Binding a Bacteroidales nucleotidyltransferase with a nanobody

The target is a nucleotidyltransferase from Bacteroidales: MSERDSIIQHLIEALPAFPIKKAWLFGSYAEGTATKDSDVDLLVTYDNEENISLFTIGGIISNLSDIIGKAVDIVEEDCLLPFARKSVDATKILIYERST

The starting binder is a nanobody, numbered sequentially rather than by an antibody scheme: QVQLQESGGGSVQAGGSLTLSCAASGYEYGPPYMGWFRQAPGKENEGVAAINARTDRITYADSVKGRFTISRDNAKDTVYLRMNSLKPEDTAIYYCASLGAGLGRVSHKIYWGQGTQVTVSS

The two are predicted to dock like this:
């Protein structure tokens, strides 16, 4: 099992516990350019944005980082900078979507 | 490079007031999330107040509701914490934090200031 596949498996198992509706892997792990020191980049949408604060996001980042043993960065889908939109959209991998 | 600079800490008698400020710089655009955390001796870091500039939503810890007010000057990327009716239990190092992208970066990170001490004597 590749390091990326292992990371994705751990994320799939952990994400249901958090208020995240959808998550995509993007950045170096999605593009196949990751090194041992690379952060894991997640693009997310939330179940209910009204309930999300810096406290919530800090908790998610801390818990996910502990679970997967790597630094995790979270970008909200609507906060993705315009200059990065096309590249990220071309390479992102949907890894989690909450069913209702 | 991202910098967060706190100021306004100090010593005050119980019942007194202080206002902390935190100036943020080095972001690609103004960070959408800013807030304050605190750490008392021997305790874990706890969230105090946070503001989401995208939705204007403000969140407070229950222990500070009605006493503390967070506000933000988006033109300066500066956040303020007005602390009224201070109690000895509010004694802690207060850290400014933000979530956003540094210049030229796609990824968002949580950045932390160096902290400012608040001491409330009884």
């Amino acid at each position: 099992m590749s390091e990326r596949d292992s990371i994705i498996q751990h994320l799939i198992e952990a994400l249901p516990a958090f208020p995240i509706k959808k998550a995509w892997l993007f950045g170096s792990y999605a593009e196949g350019t990751a090194t041992k020191d690379s952060d894991v980049d997640l693009l997310v949408t939330y179940d209910n944005e009204e309930n999300i604060s810096l406290f919530t996001i800090g908790g998610i980042i801390s818990n996910l980082s502990d679970i997967i043993g790597k630094a995790v960065d979270i970008v909200e889908e609507d906060c993705l900078l315009p200059f990065a939109r096309k590249s990220v959209d071309a390479t992102k991998i949907l890894i989690y979507e909450r069913s209702t | 490079q991202v910098q967060l600079q706190e100021s306004g800490g100090g010593s005050v008698q119980a019942g007194g007031s202080l206002t902390l400020s935190c100036a943020a710089s080095g972001y690609e655009y103004g960070p959408p999330y800013m807030g304050w955390f605190r750490q008392a001796p021997g305790k874990e870091n706890e969230g105090v107040a946070a503001i989401n500039a995208r939705t204007d939503r403000i969140t407070y810890a229950d222990s500070v509701k009605g006493r503390f007010t967070i506000s933000r000057d988006n033109a300066k990327d500066t956040v303020y914490l007005r602390m009224n009716s201070l109690k000895p239990e509010d004694t802690a190092i207060y850290y400014c934090a933000s979530l956003g992208a540094g210049l030229g970066r796609v990824s968002h990170k949580i950045y932390w200031g160096q902290g400012t001490q608040v001491t409330v004597s009884s």

All structures here are computed models, and all binding outcomes are predictions rather than measurements.

Is predicted binding preserved, improved or reduced by H108P in the binder's CDR3?

Result: Greatly reduced, so the starting design remains the current lead. Proline still touches target V75, but binder R54 loses its salt bridge to target D78, and binder S107 leaves target D73. Proline's backbone constraint may disturb the wider fit.

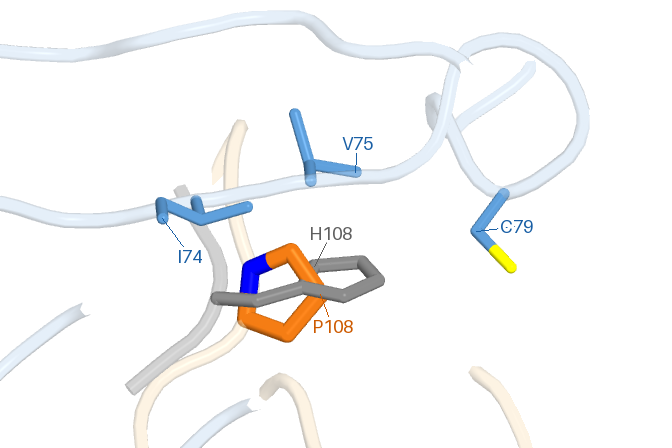
H108P near target I74, V75 and C79, with the old side chain gray, the new one orange and target residues blue. The close-ups each come from a single predicted structure, whose polar contacts are dashed; the discussion ignores those that don't recur across predictions.

Would N52W and H108L together be worth keeping?

Result: No, predicted binding declines sharply. Binder N52 in CDR2 only grazes target I52, while binder H108 rests on target V75. The candidate cannot be placed reliably on the target. Tryptophan's bulk or the loss of histidine's polar ring could be responsible.

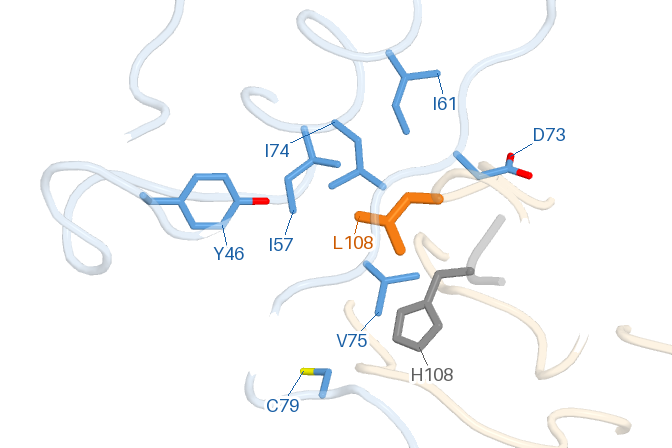
H108L laid onto the current lead's pose, near target D73, I74, V75 and C79.

Give a verdict on L99M with K109R: tighter, looser or the same?

Result: Looser, by prediction. Methionine keeps leucine's contact with target I57 and adds target I74. Arginine retains lysine's salt bridges to target D39 and D73 and also lies against the latter. These contacts do not explain the decline.

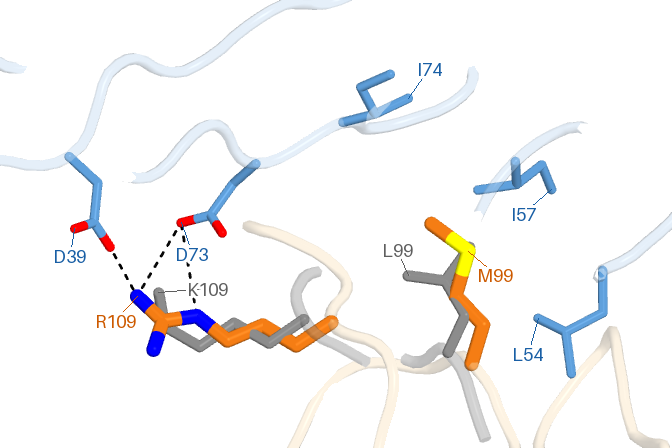
L99M and K109R with target D39, I57, D73 and I74.

Would swapping the current lead for a candidate with G35V and S98M improve binding?

Result: No, a large predicted setback, with no dependable pose. Binder G35 in CDR1 and S98 in CDR3 both just brush target L54. There may be too little room for larger side chains at one or both positions.

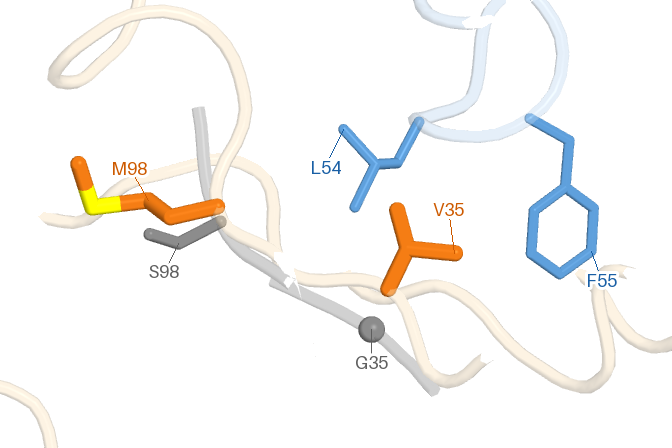
G35V and S98M laid onto the current lead's pose, beside target L54 and F55.

Briefly, what do Y33E and R54N together do to binding?

Result: They are predicted to impair it severely, leaving the pose uncertain. Binder Y33 in CDR1 touches target S53, L54 and I57 and hydrogen-bonds to target E76. Binder R54 in CDR2 forms salt bridges with target E49, E76 and D78. Adding a negative charge while removing a positive one probably suits this acidic patch poorly.

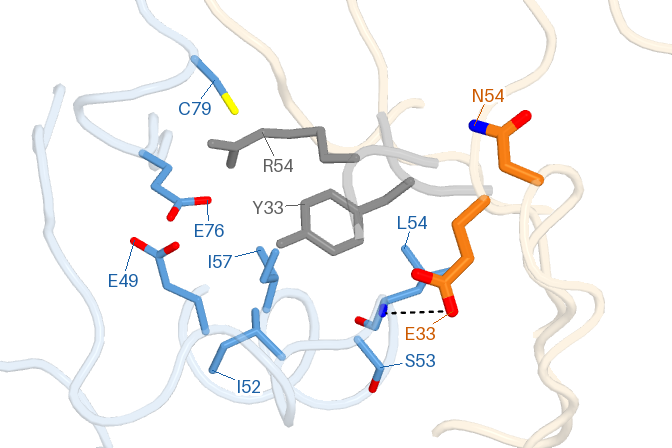
Y33E and R54N with target E49, S53, L54, I57 and E76.

Does L99F make the binder stick better?

Result: No, predicted binding is worse. Phenylalanine meets target G58 and I61 instead of I57, the binder shifts, and binder Y33 loses packing against target S53 and E76. The large ring may not fit where leucine sits.

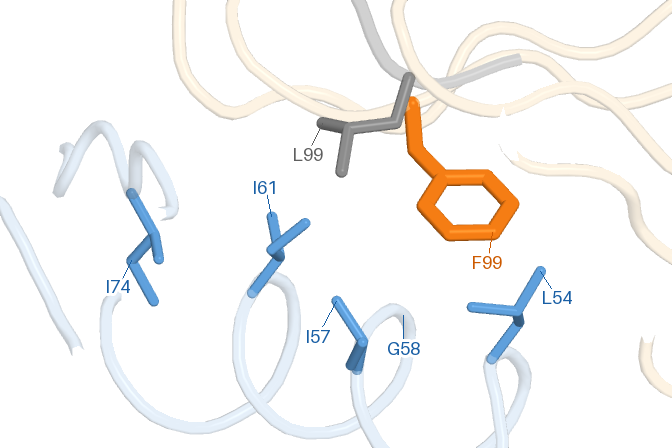
L99F among target L54, I57, G58, I61 and I74.

Is predicted binding preserved, improved or reduced following A50V?

Result: Greatly reduced. Binder A50 in CDR2 sets its methyl group against target F55, and with valine the model finds no convincing placement. A branched side chain may crowd this spot.

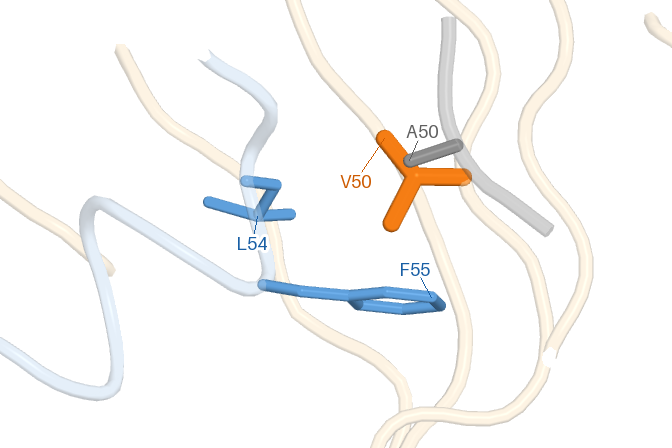
A50V beside target L54 and F55.

If S107E were adopted, would it be worth keeping?

Result: Not especially; predicted binding barely changes, and serine stays. Binder S107 in CDR3 hydrogen-bonds to target D41 and touches target D73, whereas glutamate only skims them. A new hydrogen bond from binder N52 to the backbone of target I52 may offset the loss.

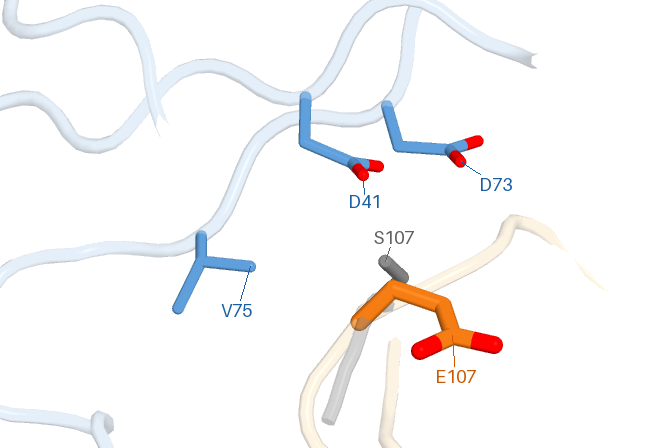
S107E near target D41, D73 and V75.

Give a verdict on L99H with L103P: tighter, looser or the same?

Result: Tighter, by prediction, and this candidate becomes the current lead. Histidine keeps the contact with target I57 and adds a hydrogen bond to the backbone of target I74, which leucine, methionine and phenylalanine side chains cannot donate. Elsewhere, binder N52 bonds to the backbone of target I52, and binder H108 reaches target C79. Binder position 103 has no lasting target contact before or after. Histidine offers the more direct explanation, but proline could help by shaping CDR3.

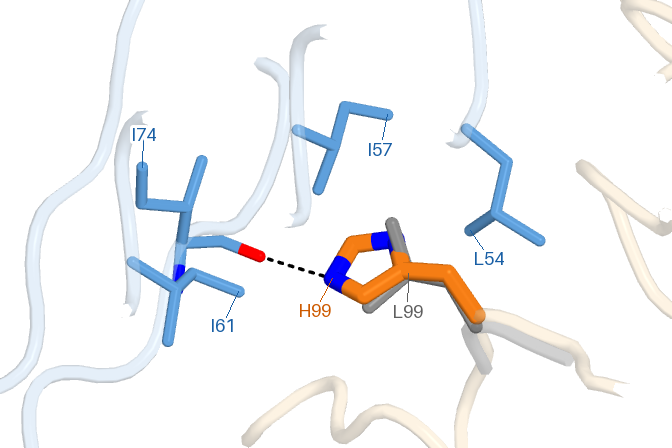
L99H among target L54, I57, I61 and I74.

Would adding R54A and A97I to the current lead improve binding?

Result: No, a large predicted setback. Isoleucine in CDR3 settles against target L54, which binder A97 hardly reaches. However, shortening binder R54 removes its salt bridges to target E49, E76 and D78, and binder Y33 loses its hydrogen bond to target E76. The polar losses plausibly outweigh the added packing, though neither change is tested alone.

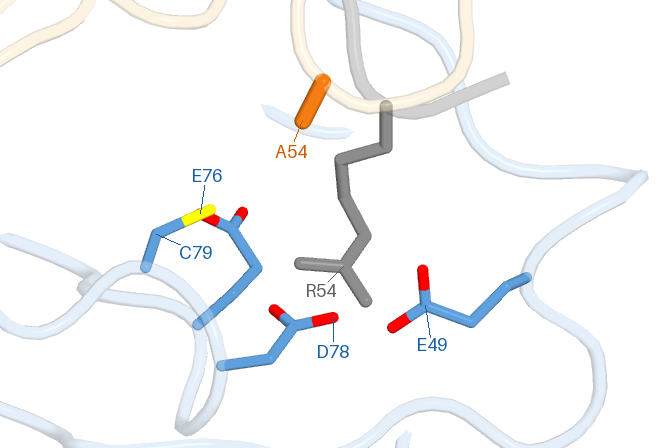
R54A with target E49, E76, D78 and C79.

Briefly, what does R54Y do to binding?

Result: It impairs predicted binding. Tyrosine preserves the contact with target C79 but gives up the salt bridges to target E49, E76 and D78. A new bridge from binder R57 to target E50 apparently cannot compensate, suggesting that the charge of binder R54 matters.

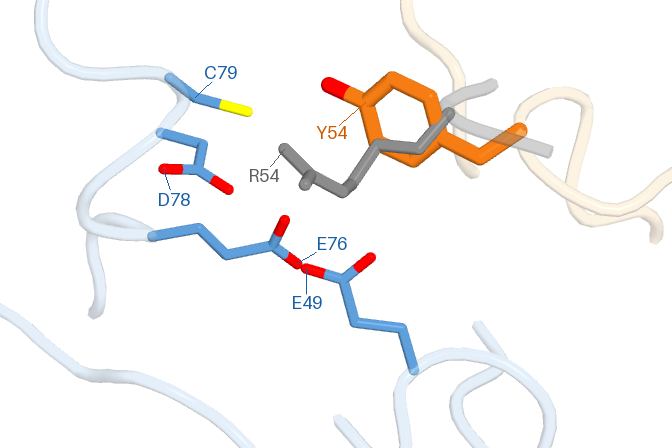
R54Y with target E49, E76, D78 and C79.

Do G35R and N52D together make the binder stick better?

Result: No, predicted binding is much worse, and no trustworthy pose emerges. Arginine may be too large for glycine's place near target L54. Aspartate cannot donate a side-chain hydrogen bond as asparagine can, which may break the link to the backbone of target I52.

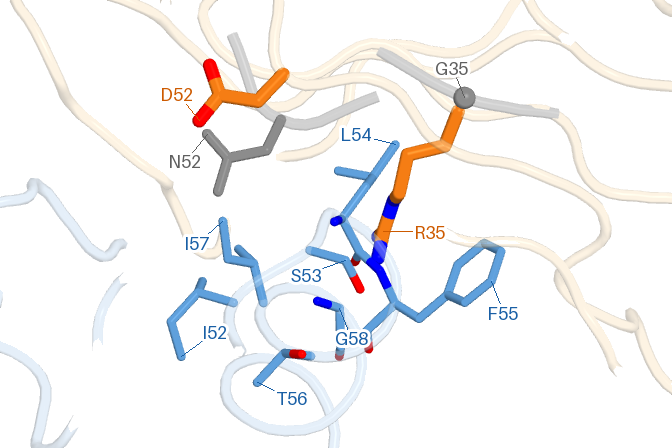
G35R and N52D laid onto the current lead's pose, near target I52, S53, L54 and F55.

Is predicted binding preserved, improved or reduced following G102A?

Result: Improved, and the change joins the current lead. Neither glycine nor alanine at this CDR3 position stays in touch with the target. Elsewhere, binder P32 and T59 gain contacts with target C79 and S53 respectively, while binder E28, Y29 and Y33 lose theirs with target L81, P82 and I52. This exchange does not clearly explain the gain; alanine may steady the loop.

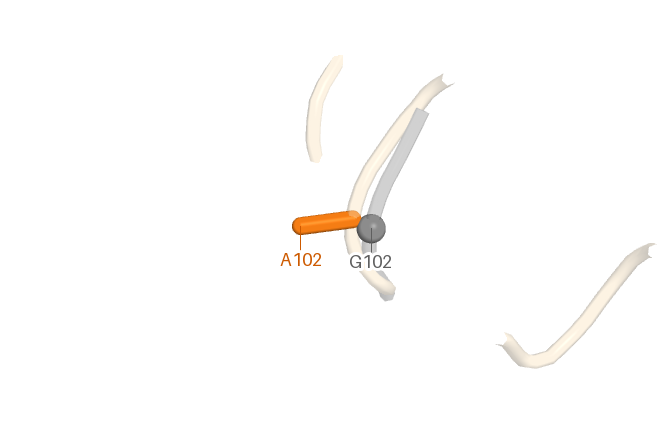
G102A, with no target residue close enough to be drawn.

Would swapping the current lead for the A50L candidate improve binding?

Result: No, a large predicted setback. Leucine meets target S53 and L54 instead of F55, and binder T59 loses its hold on target S53 and F55. As with valine, the space seems too tight for the larger group.

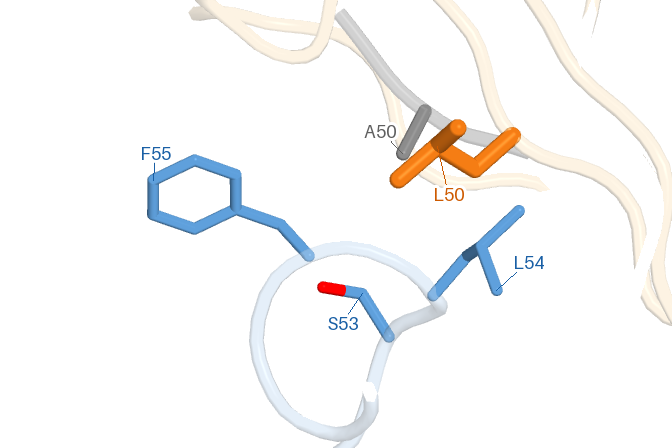
A50L beside target S53, L54 and F55.

Briefly, what do R54E and S107G together do to binding?

Result: They severely impair predicted binding, and the placement becomes unreliable. In the current lead, binder R54 touches target C79 and holds target D78 by a salt bridge and a backbone hydrogen bond. Glutamate would probably repel that aspartate. Glycine also removes the serine side chain lying against target D73, which may contribute.

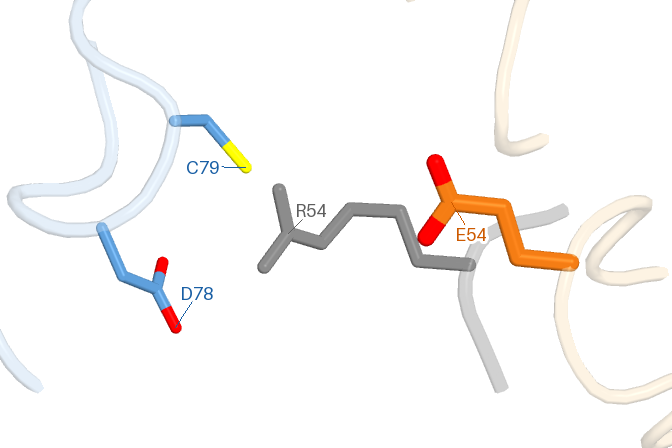
R54E near target D78 and C79.

Do Y33R and T59H together make the binder stick better?

Result: Yes, predicted binding improves, and both changes enter the current lead. Arginine replaces tyrosine's hydrogen bond to target E76 with salt bridges to target E49 and E76. It also bonds to the backbone of target I52 and still touches target I57. Histidine in CDR2 keeps threonine's contact with target S53, gives up target F55 and bonds to the backbone of target E50. Positive charge plausibly suits this acidic region, but the separate contributions are unknown.

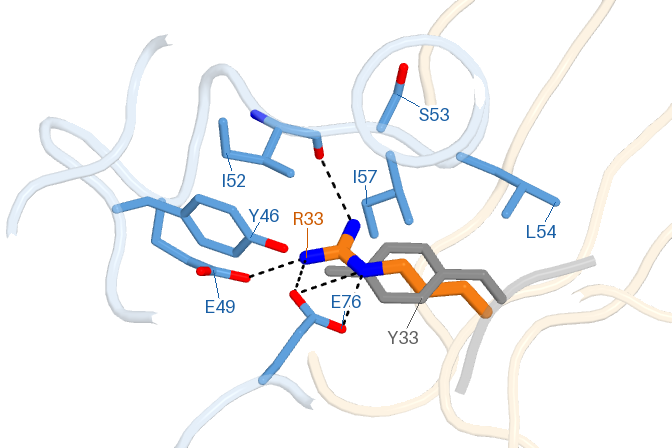
Y33R among target E49, I52, I57 and E76.

Is predicted binding preserved, improved or reduced following R105K and I110G?

Result: Greatly reduced. Lysine, like arginine, only grazes target L81 and F83. Glycine loses isoleucine's hydrophobic contact with target I61, while binder R33 and H99 lose packing against target E76 and L54 respectively. I110G seems the likelier cause, though it is not tested alone.

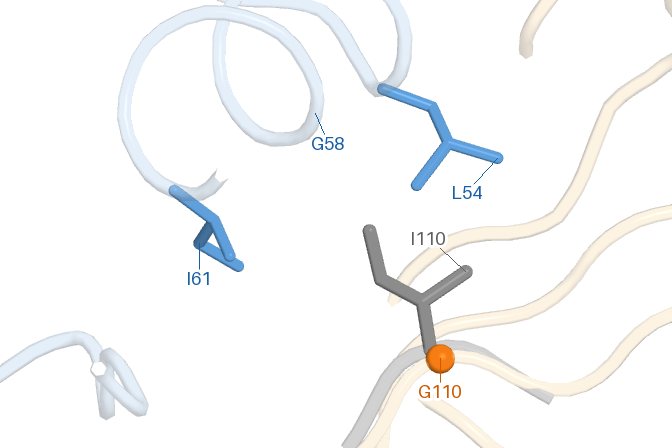
I110G near target L54, G58 and I61.

If A50P were adopted, would it be worth keeping?

Result: No, predicted binding declines sharply. Alanine fits against target F55, while the proline candidate has no credible pose. Its ring may crowd the site or distort the binder's backbone.

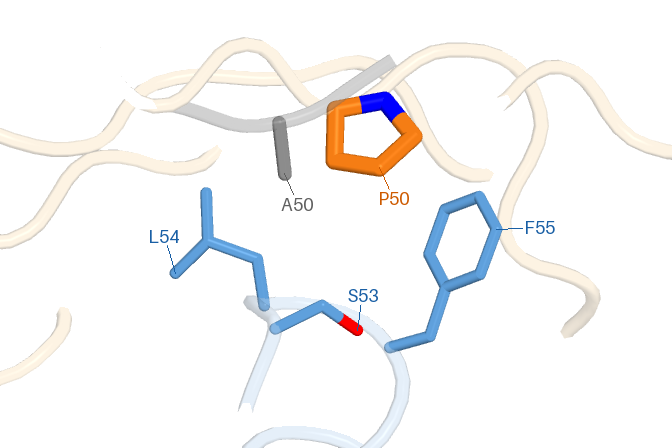
A50P beside target S53, L54 and F55.

The best design overall carries Y33R, T59H, L99H, G102A and L103P. It has a confidently modelled interface and is predicted to bind far better than the start. Its sequence is: QVQLQESGGGSVQAGGSLTLSCAASGYEYGPPRMGWFRQAPGKENEGVAAINARTDRIHYADSVKGRFTISRDNAKDTVYLRMNSLKPEDTAIYYCASHGAAPGRVSHKIYWGQGTQVTVSS

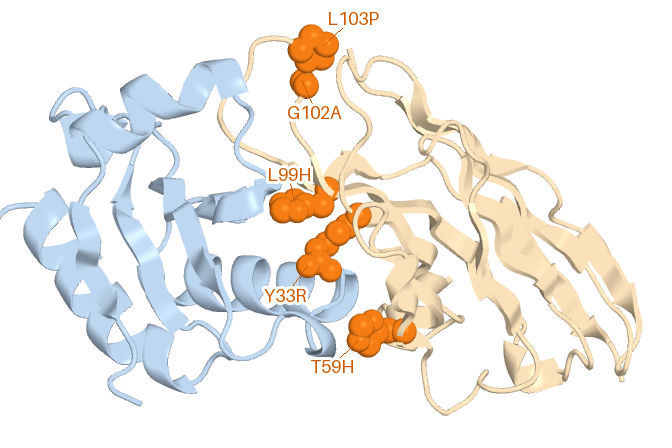
The final complex, with the target pale blue, the binder pale orange and the side chains that differ from the start as orange spheres.

The predictions favor positive side chains facing this target's acidic residues: binder R33 at target E49 and E76, binder R54 near target D78, binder R57 at target E50, and binder K109 at target D39 and D73. They also favor a design with histidines that reach the target's backbone, from binder H59 to target E50 and from binder H99 to target I74, though these and R33 are tested only in paired changes.

Hydrophobic contacts carry much of the rest: binder F37 and a small A50 against target F55, binder V106 against target F26, F83 and A84, and binder I110 against target I61. Away from the interface, alanine is favored over glycine at binder position 102.

On the binder, the predictions argue against replacing R54, enlarging A50, or placing phenylalanine at 99 or proline at 108. Paired changes also caution against acidic residues at 33 or 52, bulk at 35, and removing the side chain of I110.